Client: The target is the phosphatase-like domain of a beta-lactamase hydrolase-like protein from Rhodobacterales.

Target sequence: MHQESTMDFNRINDRLTVSGQITPEEIAILAEKGFTTIIDNRPDAEIGPEHGSETMAAAAQEAGLAFAYLPIVPGQFTPDLIAEMGRLIDEAEGPVYAYCRSGTRSTTAWALSRAGNLAPEEILKQAAGAGYDLSAIAALLAR

Starting binder: NWDFYLYLLSYLFKQYRKEKEKKLKKLQKKLKKEPPKKSRRRRRPQEELEKLEEEMEQGQMKFMAKFAKVVERIRRRRRRAA

In silico complex, binder last:
């Protein structure tokens, strides 16, 4: 049994790619692909220490990537969290890779962070291009 | 306003998930007490945790969809009244 995992690079746009949980070893691959910033949206309570934020932060540091732990508890999309997600993406030096359990929470937080800057239809198009259907929450994407 | 809708969503979903959150914490505590270092297959509490996490993710999107419909109806009424 090998430890290799299959990565799905679900690209939303030039600034952001999302996925489900990744491994510390996969962070080195992200550095080779030109990502500069990792956003860990997976609360540590959901996962064991081998993939927790401390372990992932160490792997990111070793690979030369900036790392931010911004946990999203399911359903907890507060204005402060959404603003911080938007800031991390906007202020990153280059392409950002965000992950949670399946990528859905990362994509949802990004989408909410774009409300008022992008039309809801464009937000939904970019999410759908990455494989995430957020059409049912379109009303939340309008400001 | 939009910020209010996000705070309200977070509050209402937190109430909705209270019982599942209690189950989740119990399962997480069990797994920390009894690490499965030599098991060839996942233990029953780990399988239960994975099922609960999937249910919570699906519930999140369904709950948000229902909430979005309410927001849409509120906004339509305000536009007609203005």
């Amino acid at each position: 049994m090998h430890q290799e995992s299959t990565m799905d690079f679900n690209r939303i746009n030039d600034r952001l790619t999302v996925s489900g949980q990744i491994t510390p070893e996969e962070i080195a691959i992200l550095a080779e692909k030109g990502f500069t910033t990792i956003i860990d949206n997976r609360p540590d309570a959901e996962i064991g220490p081998e993939h927790g934020s401390e372990t992932m932060a160490a792997a990111a540091q070793e690979a030369g990537l900036a790392f931010a732990y911004l946990p999203i508890v399911p359903g907890q999309f507060t204005p402060d969290l959404i603003a911080e997600m938007g800031r991390l993406i906007d202020e990153a030096e280059g392409p950002v890779y965000a992950y949670c359990r399946s990528g859905t929470r990362s994509t949802t937080a990004w989408a909410l962070s774009r409300a008022g800057n992008l039309a809801p239809e464009e937000i939904l198009k970019q999410a759908a291009g990455a494989g995430y259907d957020l059409s049912a929450i379109a009303a939340l994407l309008a400001r | 306003n939009w910020d209010f809708y996000l705070y309200l969503l977070s509050y209402l979903f937190k109430q909705y998930r209270k019982e599942k959150e209690k189950k989740l914490k119990k399962l997480q505590k069990k797994l920390k007490k009894e690490p499965p270092k030599k098991s060839r297959r996942r233990r029953r509490p780990q399988e239960e945790l994975e099922k609960l996490e999937e249910e919570m993710e699906q519930g999140q999107m369904k709950f948000m969809a229902k909430f979005a419909k309410v927001v849409e109806r509120i906004r339509r009424r305000r536009r007609r009244a203005a």

Consultant: All the structures and binding effects here come from computation rather than measurement.

Client: What does Glu54Lys do? The binder's Glu54, in the second helix, forms a salt bridge with the target's Arg101.

Consultant: It is predicted to be neutral, so the parent stays. Lysine loses the bridge but still lies against Arg101, suggesting that this charge pair is dispensable.

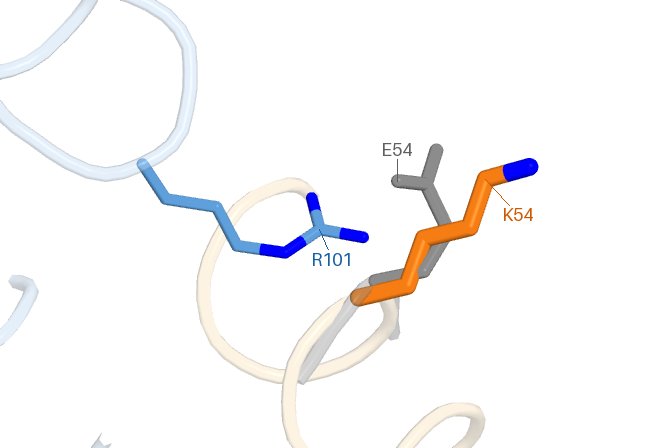
Glu54Lys beside the target's Arg101, with the old side chain gray, the new one orange and target residues blue. Here and below, any dashes link polar atoms that lie close in one sampled model; only those that persist from model to model count as bonds in the text.

Client: And Leu9Phe, in the first helix? The leucine only grazes the target's Gly75 and Leu140.

Consultant: That is predicted to be deleterious and is dropped. The ring rests on Gly75 and the second helix gains contacts, while the binder's Gln28 loses its hydrogen bond to the target's Ala45 backbone. These mixed changes give no clear explanation.

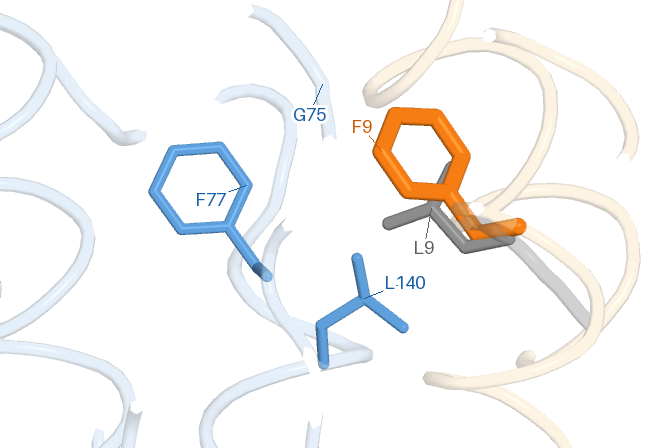
Leu9Phe with the target's Gly75, Phe77 and Leu140.

Client: The binder's Phe13 covers the target's Pro74 and Gly75. What about Phe13His?

Consultant: The edit is predicted to be neutral and is not kept. Histidine retains Gly75 but leaves Pro74, so that contact seems to matter little.

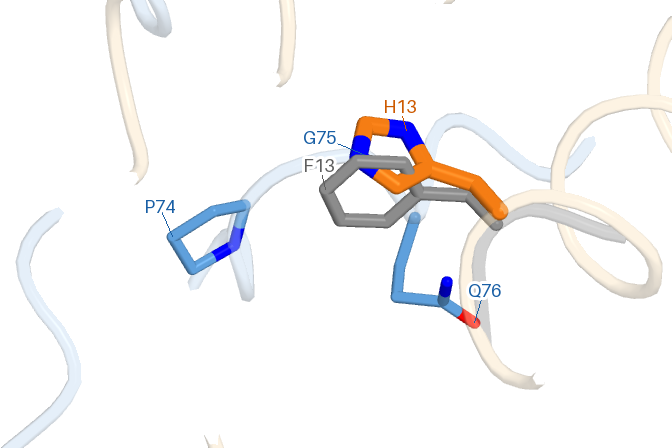
Phe13His with the target's Pro74, Gly75 and Gln76.

Client: Glu53Val? This glutamate pairs with the target's Arg42 but also sits near the target's Glu46.

Consultant: It is predicted to be beneficial, and the design becomes the parent. Valine nestles against the target's Glu46 and Arg101, and the binder's Leu49, Glu54 and Glu57 gain packing there too. Relieving repulsion between like charges probably outweighs the lost salt bridge.

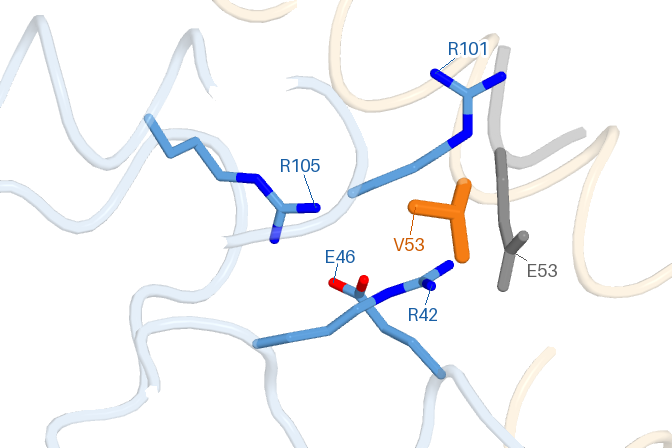
Glu53Val with the target's Arg42, Glu46, Arg101 and Arg105.

Client: How does Phe13Leu fare, replacing the ring over the target's Pro74 and Gly75?

Consultant: It is predicted to be neutral, leaving the parent in place. Like histidine, leucine holds only Gly75. An aromatic ring appears unnecessary here.

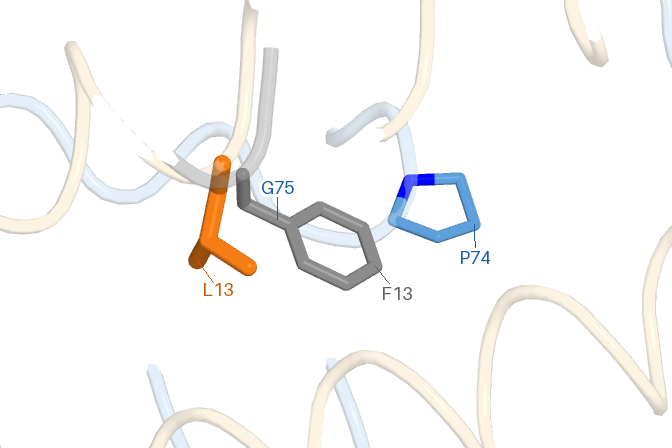
Phe13Leu with the target's Pro74 and Gly75.

Client: The binder's Tyr7 leans on the target's Pro79. What happens with Tyr7Glu?

Consultant: The effect is predicted to be neutral, and tyrosine stays. Glutamate also reaches Pro79, perhaps because its methylene groups supply all the packing required.

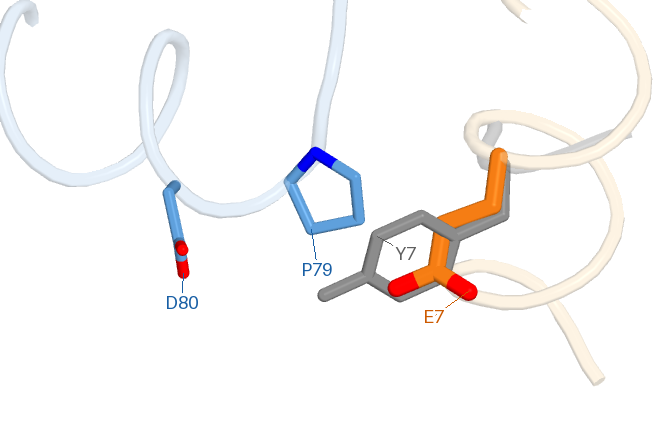
Tyr7Glu with the target's Pro79 and Asp80.

Client: And Ala68Phe? That second-helix alanine sits against the target's Ile137 and Leu140.

Consultant: This is predicted to be strongly deleterious, so it is discarded. Phenylalanine keeps Leu140 but loses Ile137. The binder's Leu6, Met64 and Phe67 also lose contact with the target's Leu112, Thr108 and Leu140, respectively. The ring is probably too bulky for a spot where the helices approach closely.

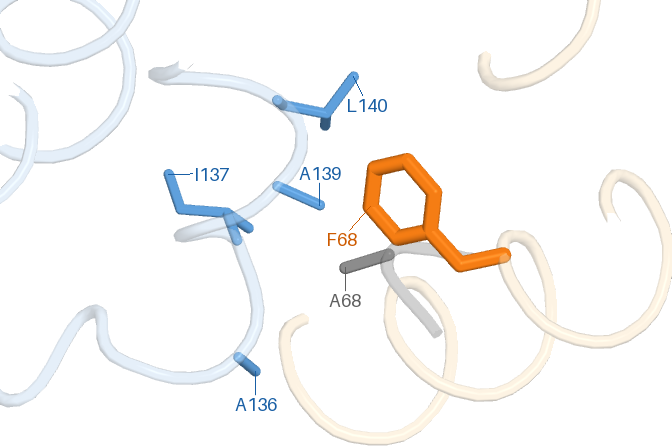
Ala68Phe with the target's Ala136, Ile137, Ala139 and Leu140.

Client: What of Gln60Met? The glutamine touches the target's Gly75 and Phe77 and hydrogen-bonds to the Gly75 backbone.

Consultant: It is predicted to be beneficial and joins Val53 in the parent. Methionine contacts the target's Pro74, Gly75, Phe77 and Arg105, while the binder's Arg17 gains a hydrogen bond to the Pro74 backbone. A flexible, nonpolar chain likely suits this largely hydrophobic hollow better than an amide.

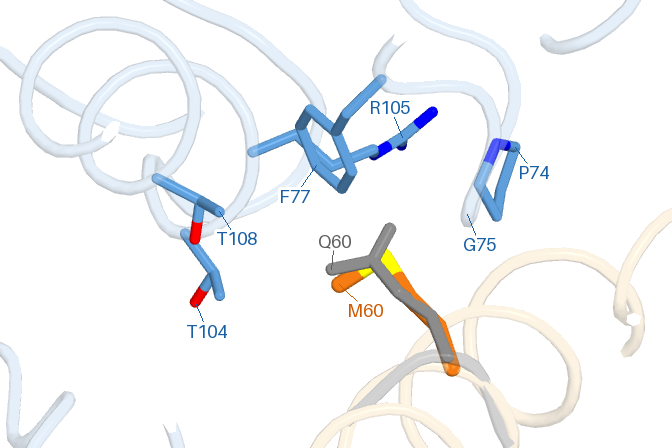
Gln60Met with the target's Pro74, Gly75, Phe77, Thr104, Arg105 and Thr108.

Client: Glu21Lys + Arg43Gln? The binder's Glu21 brushes the target's Val73, and its loop residue Arg43 has no lasting contact.

Consultant: The pair is predicted to be deleterious and is left out. Neither new residue engages the target steadily, and the binder's Arg17 loses its bond to Pro74. That may contribute, but neither edit can be singled out.

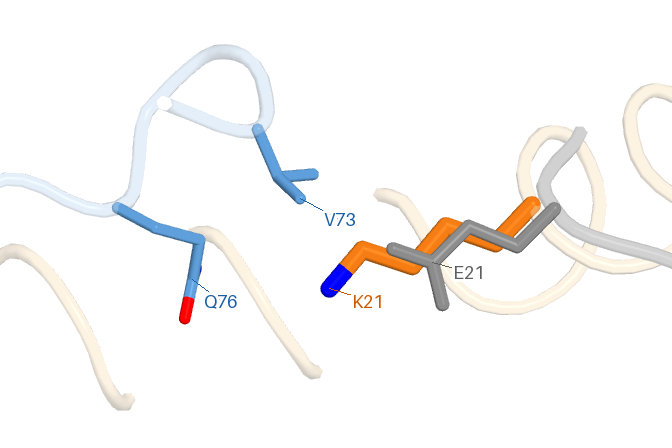
Glu21Lys with the target's Val73 and Gln76.

Client: What about Leu9Phe + Glu72Asp? Leu9 skims the target's Gly75 and Leu140, and Glu72 skims its Ala139.

Consultant: Together they are predicted to be neutral, so neither is kept. Phenylalanine meets Gly75, and aspartate remains marginal. The binder's Met64 gains packing while its Arg17 loses a hydrogen bond to the target's Gln76, possibly an even trade.

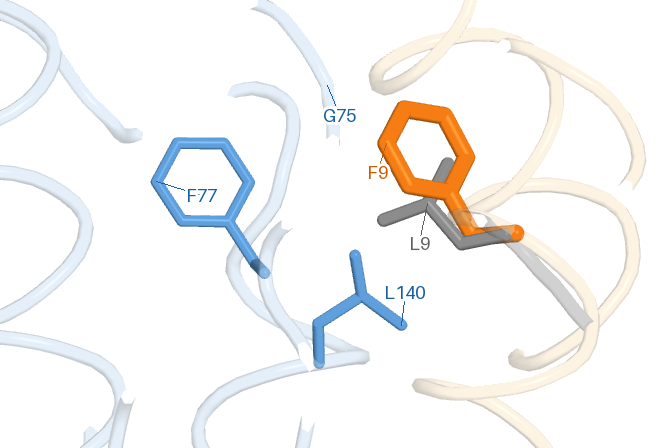
Leu9Phe with the target's Gly75, Phe77 and Leu140.

Client: And Leu6Met + Met56Ala? Leu6 touches the target's Pro79 and Leu112, and Met56 its Pro74.

Consultant: This design is predicted to be neutral and does not replace the parent. Met6 additionally reaches the target's Ile82, and Ala56 still meets Pro74. The binder's Arg17 loses its bonds to Pro74 and Gln76, which may offset the extra packing.

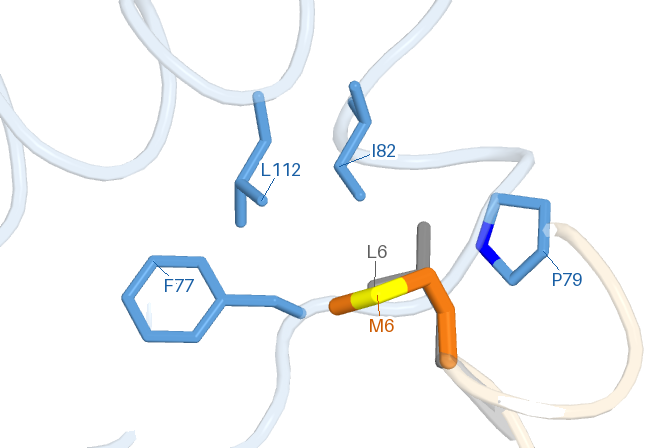
Leu6Met with the target's Phe77, Pro79, Ile82 and Leu112.

Client: Ser10Asp + Val53Leu? Ser10 touches the target's Gln76 and hydrogen-bonds to its Phe77 backbone, while Val53 meets its Glu46 and Arg101.

Consultant: The combination is predicted to be neutral, and the parent stands. Aspartate gives up the hydrogen bond but contacts the target's Gln76 and Thr78. Leucine keeps only Glu46, yet is uncharged like valine, so it presumably still avoids the repulsion.

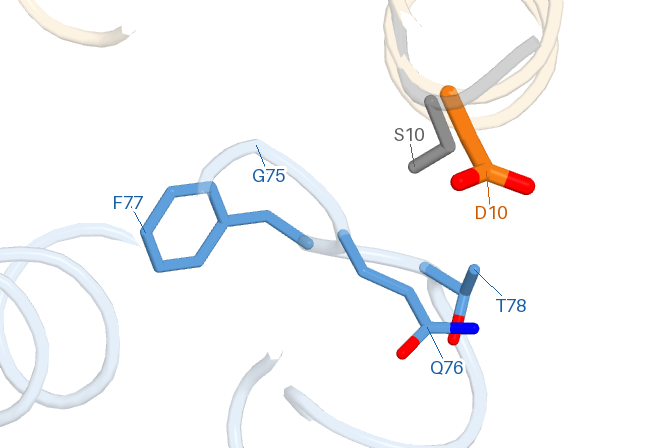
Ser10Asp with the target's Gly75, Gln76, Phe77 and Thr78.

Client: How about Glu57Asp + Ala65Gly? Glu57 forms salt bridges with the target's Arg101 and Arg105 and a hydrogen bond with Ser102. Ala65 grazes the target's Ala136 and Ile137.

Consultant: These are predicted to be neutral and are not adopted. Aspartate loses Ser102 but preserves the bridges, suggesting that charge matters more than reach. Glycine stays at the fringe.

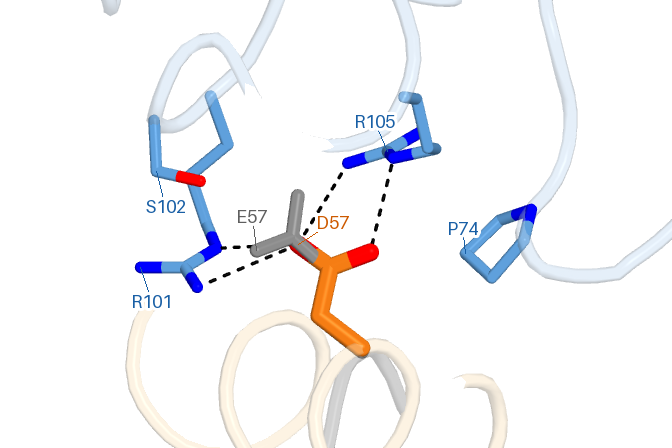
Glu57Asp with the target's Pro74, Arg101, Ser102 and Arg105.

Client: What does Leu9Ser do to the leucine's faint contact with the target's Gly75 and Leu140?

Consultant: The edit is predicted to be neutral, and leucine remains. Serine makes no stable contact, so this position apparently contributes little.

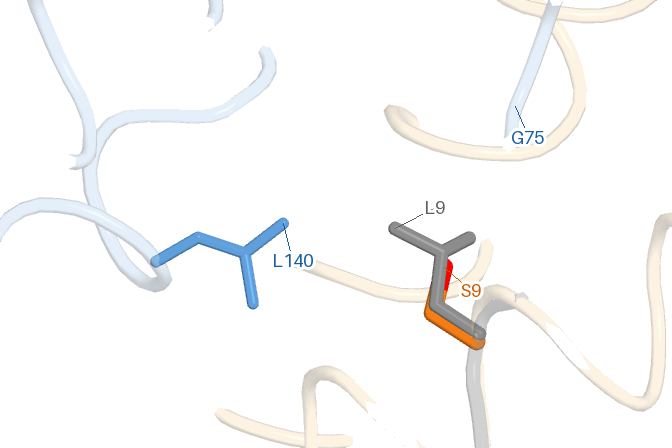
Leu9Ser with the target's Gly75 and Leu140.

Client: And Ala65Gly alone, where the alanine just reaches the target's Ala136 and Ile137?

Consultant: It too is predicted to be neutral and is not retained. Glycine is similarly close to both, so the methyl group seems to add little.

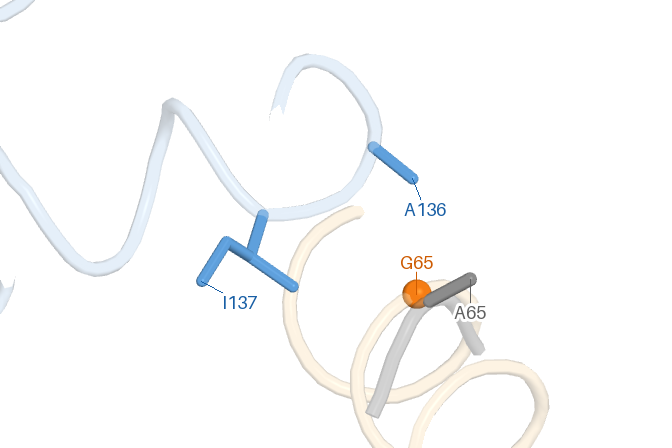
Ala65Gly with the target's Ala136 and Ile137.

Client: Trp2Met + Met60Leu? Trp2 lies against the target's Leu112, Ala115 and Arg143 and hydrogen-bonds to its Leu140 backbone. Met60 contacts the target's Pro74, Gly75, Phe77 and Arg105.

Consultant: That pair is predicted to be strongly deleterious and is set aside. Met2 touches only Leu140, without the hydrogen bond, and Leu60 loses Gly75. Losing the broad indole ring is a plausible cause, but the edits' effects cannot be separated.

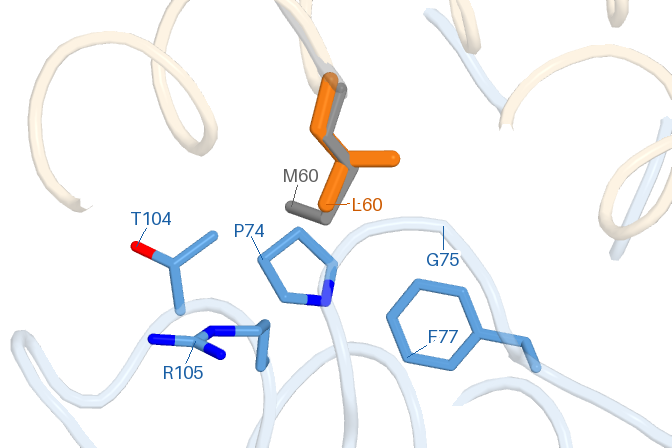
Met60Leu with the target's Pro74, Gly75, Phe77, Thr104 and Arg105.

Client: What about Leu9Phe alone on this parent, where leucine still lightly touches the target's Gly75 and Leu140?

Consultant: Here it is predicted to be neutral, so the parent is unchanged. The ring again meets Gly75, the binder's Met64 gains the target's Thr108, and Arg17 loses its bond to Gln76. The earlier penalty seems to depend on the surrounding sequence.

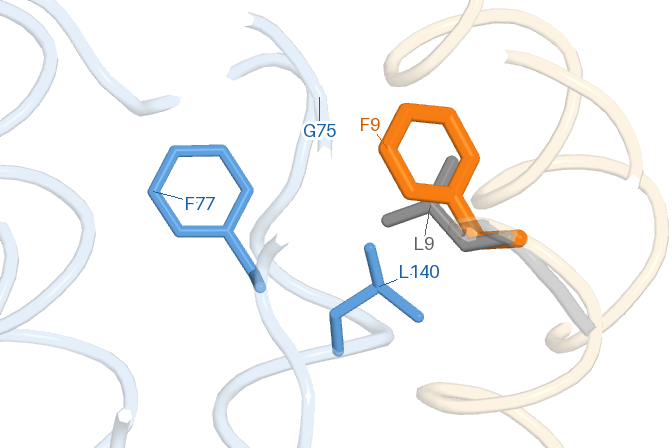
Leu9Phe with the target's Gly75, Phe77 and Leu140.

Client: And Leu6Met + Glu21Asp? Leu6 rests on the target's Pro79 and Leu112, and Glu21 grazes its Val73.

Consultant: The pair is predicted to be beneficial, and both edits are carried forward. Met6 adds the target's Ile82, as does the binder's Trp2, while Asp21 makes no steady contact. Arg17 keeps its hydrogen bonds this time. Fuller hydrophobic packing may explain the gain, though neither edit appears alone.

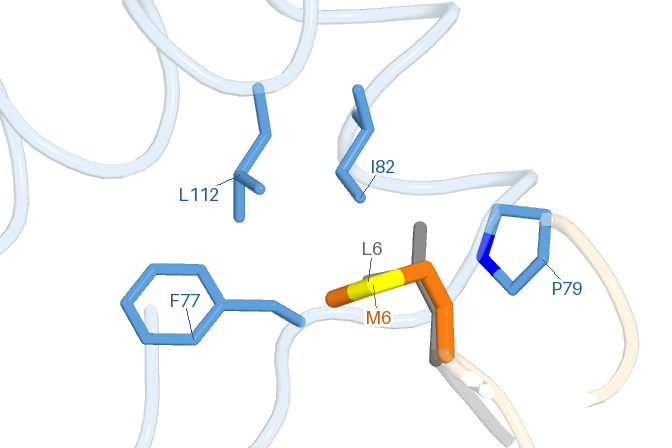
Leu6Met with the target's Phe77, Pro79, Ile82 and Leu112.

Client: Which design is best overall?

Consultant: The one carrying Leu6Met + Glu21Asp + Glu53Val + Gln60Met. It is predicted to bind far better than the starting design, with a confidently modelled interface.

Final binder: NWDFYMYLLSYLFKQYRKEKDKKLKKLQKKLKKEPPKKSRRRRRPQEELEKLVEEMEQGMMKFMAKFAKVVERIRRRRRRAA

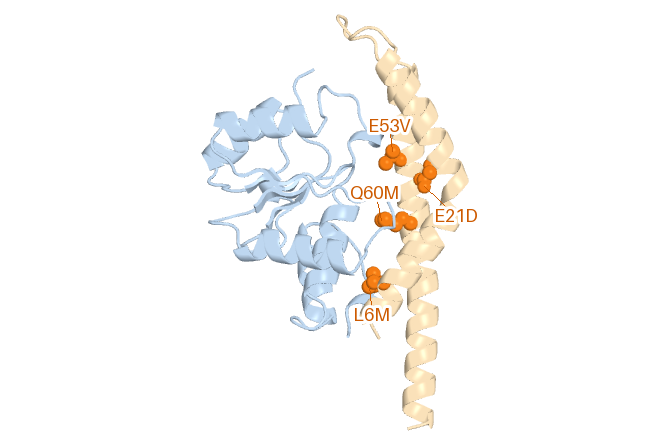
The final complex, with the target pale blue, the binder pale orange and side chains that differ from the start as orange spheres.

Client: So what does this target want from a binder?

Consultant: The predictions favor nonpolar side chains fitted to the available space. In the binder's first helix, Trp2 and Met6 together cover the target's Pro79, Ile82 and Leu112. In the second, Met60 fills the hollow by the target's Pro74 and Phe77, Met64 spans Phe77 and Ile137, and a small Ala68 fits against Ile137 and Leu140.

Among polar contacts, the favored designs keep an acid at binder position 57 facing the target's Arg101 and Arg105, and Arg17 bonded to the target's Pro74 and Gln76. Position 53 does better with an uncharged residue such as valine. Binder positions 7, 13, 54 and 65 tolerate the substitutions tried, and position 9 offers no gain.

The predictions argue against a bulky ring at 68, an acid at 53 beside the target's Glu46, and the pairs Trp2Met + Met60Leu and Glu21Lys + Arg43Gln.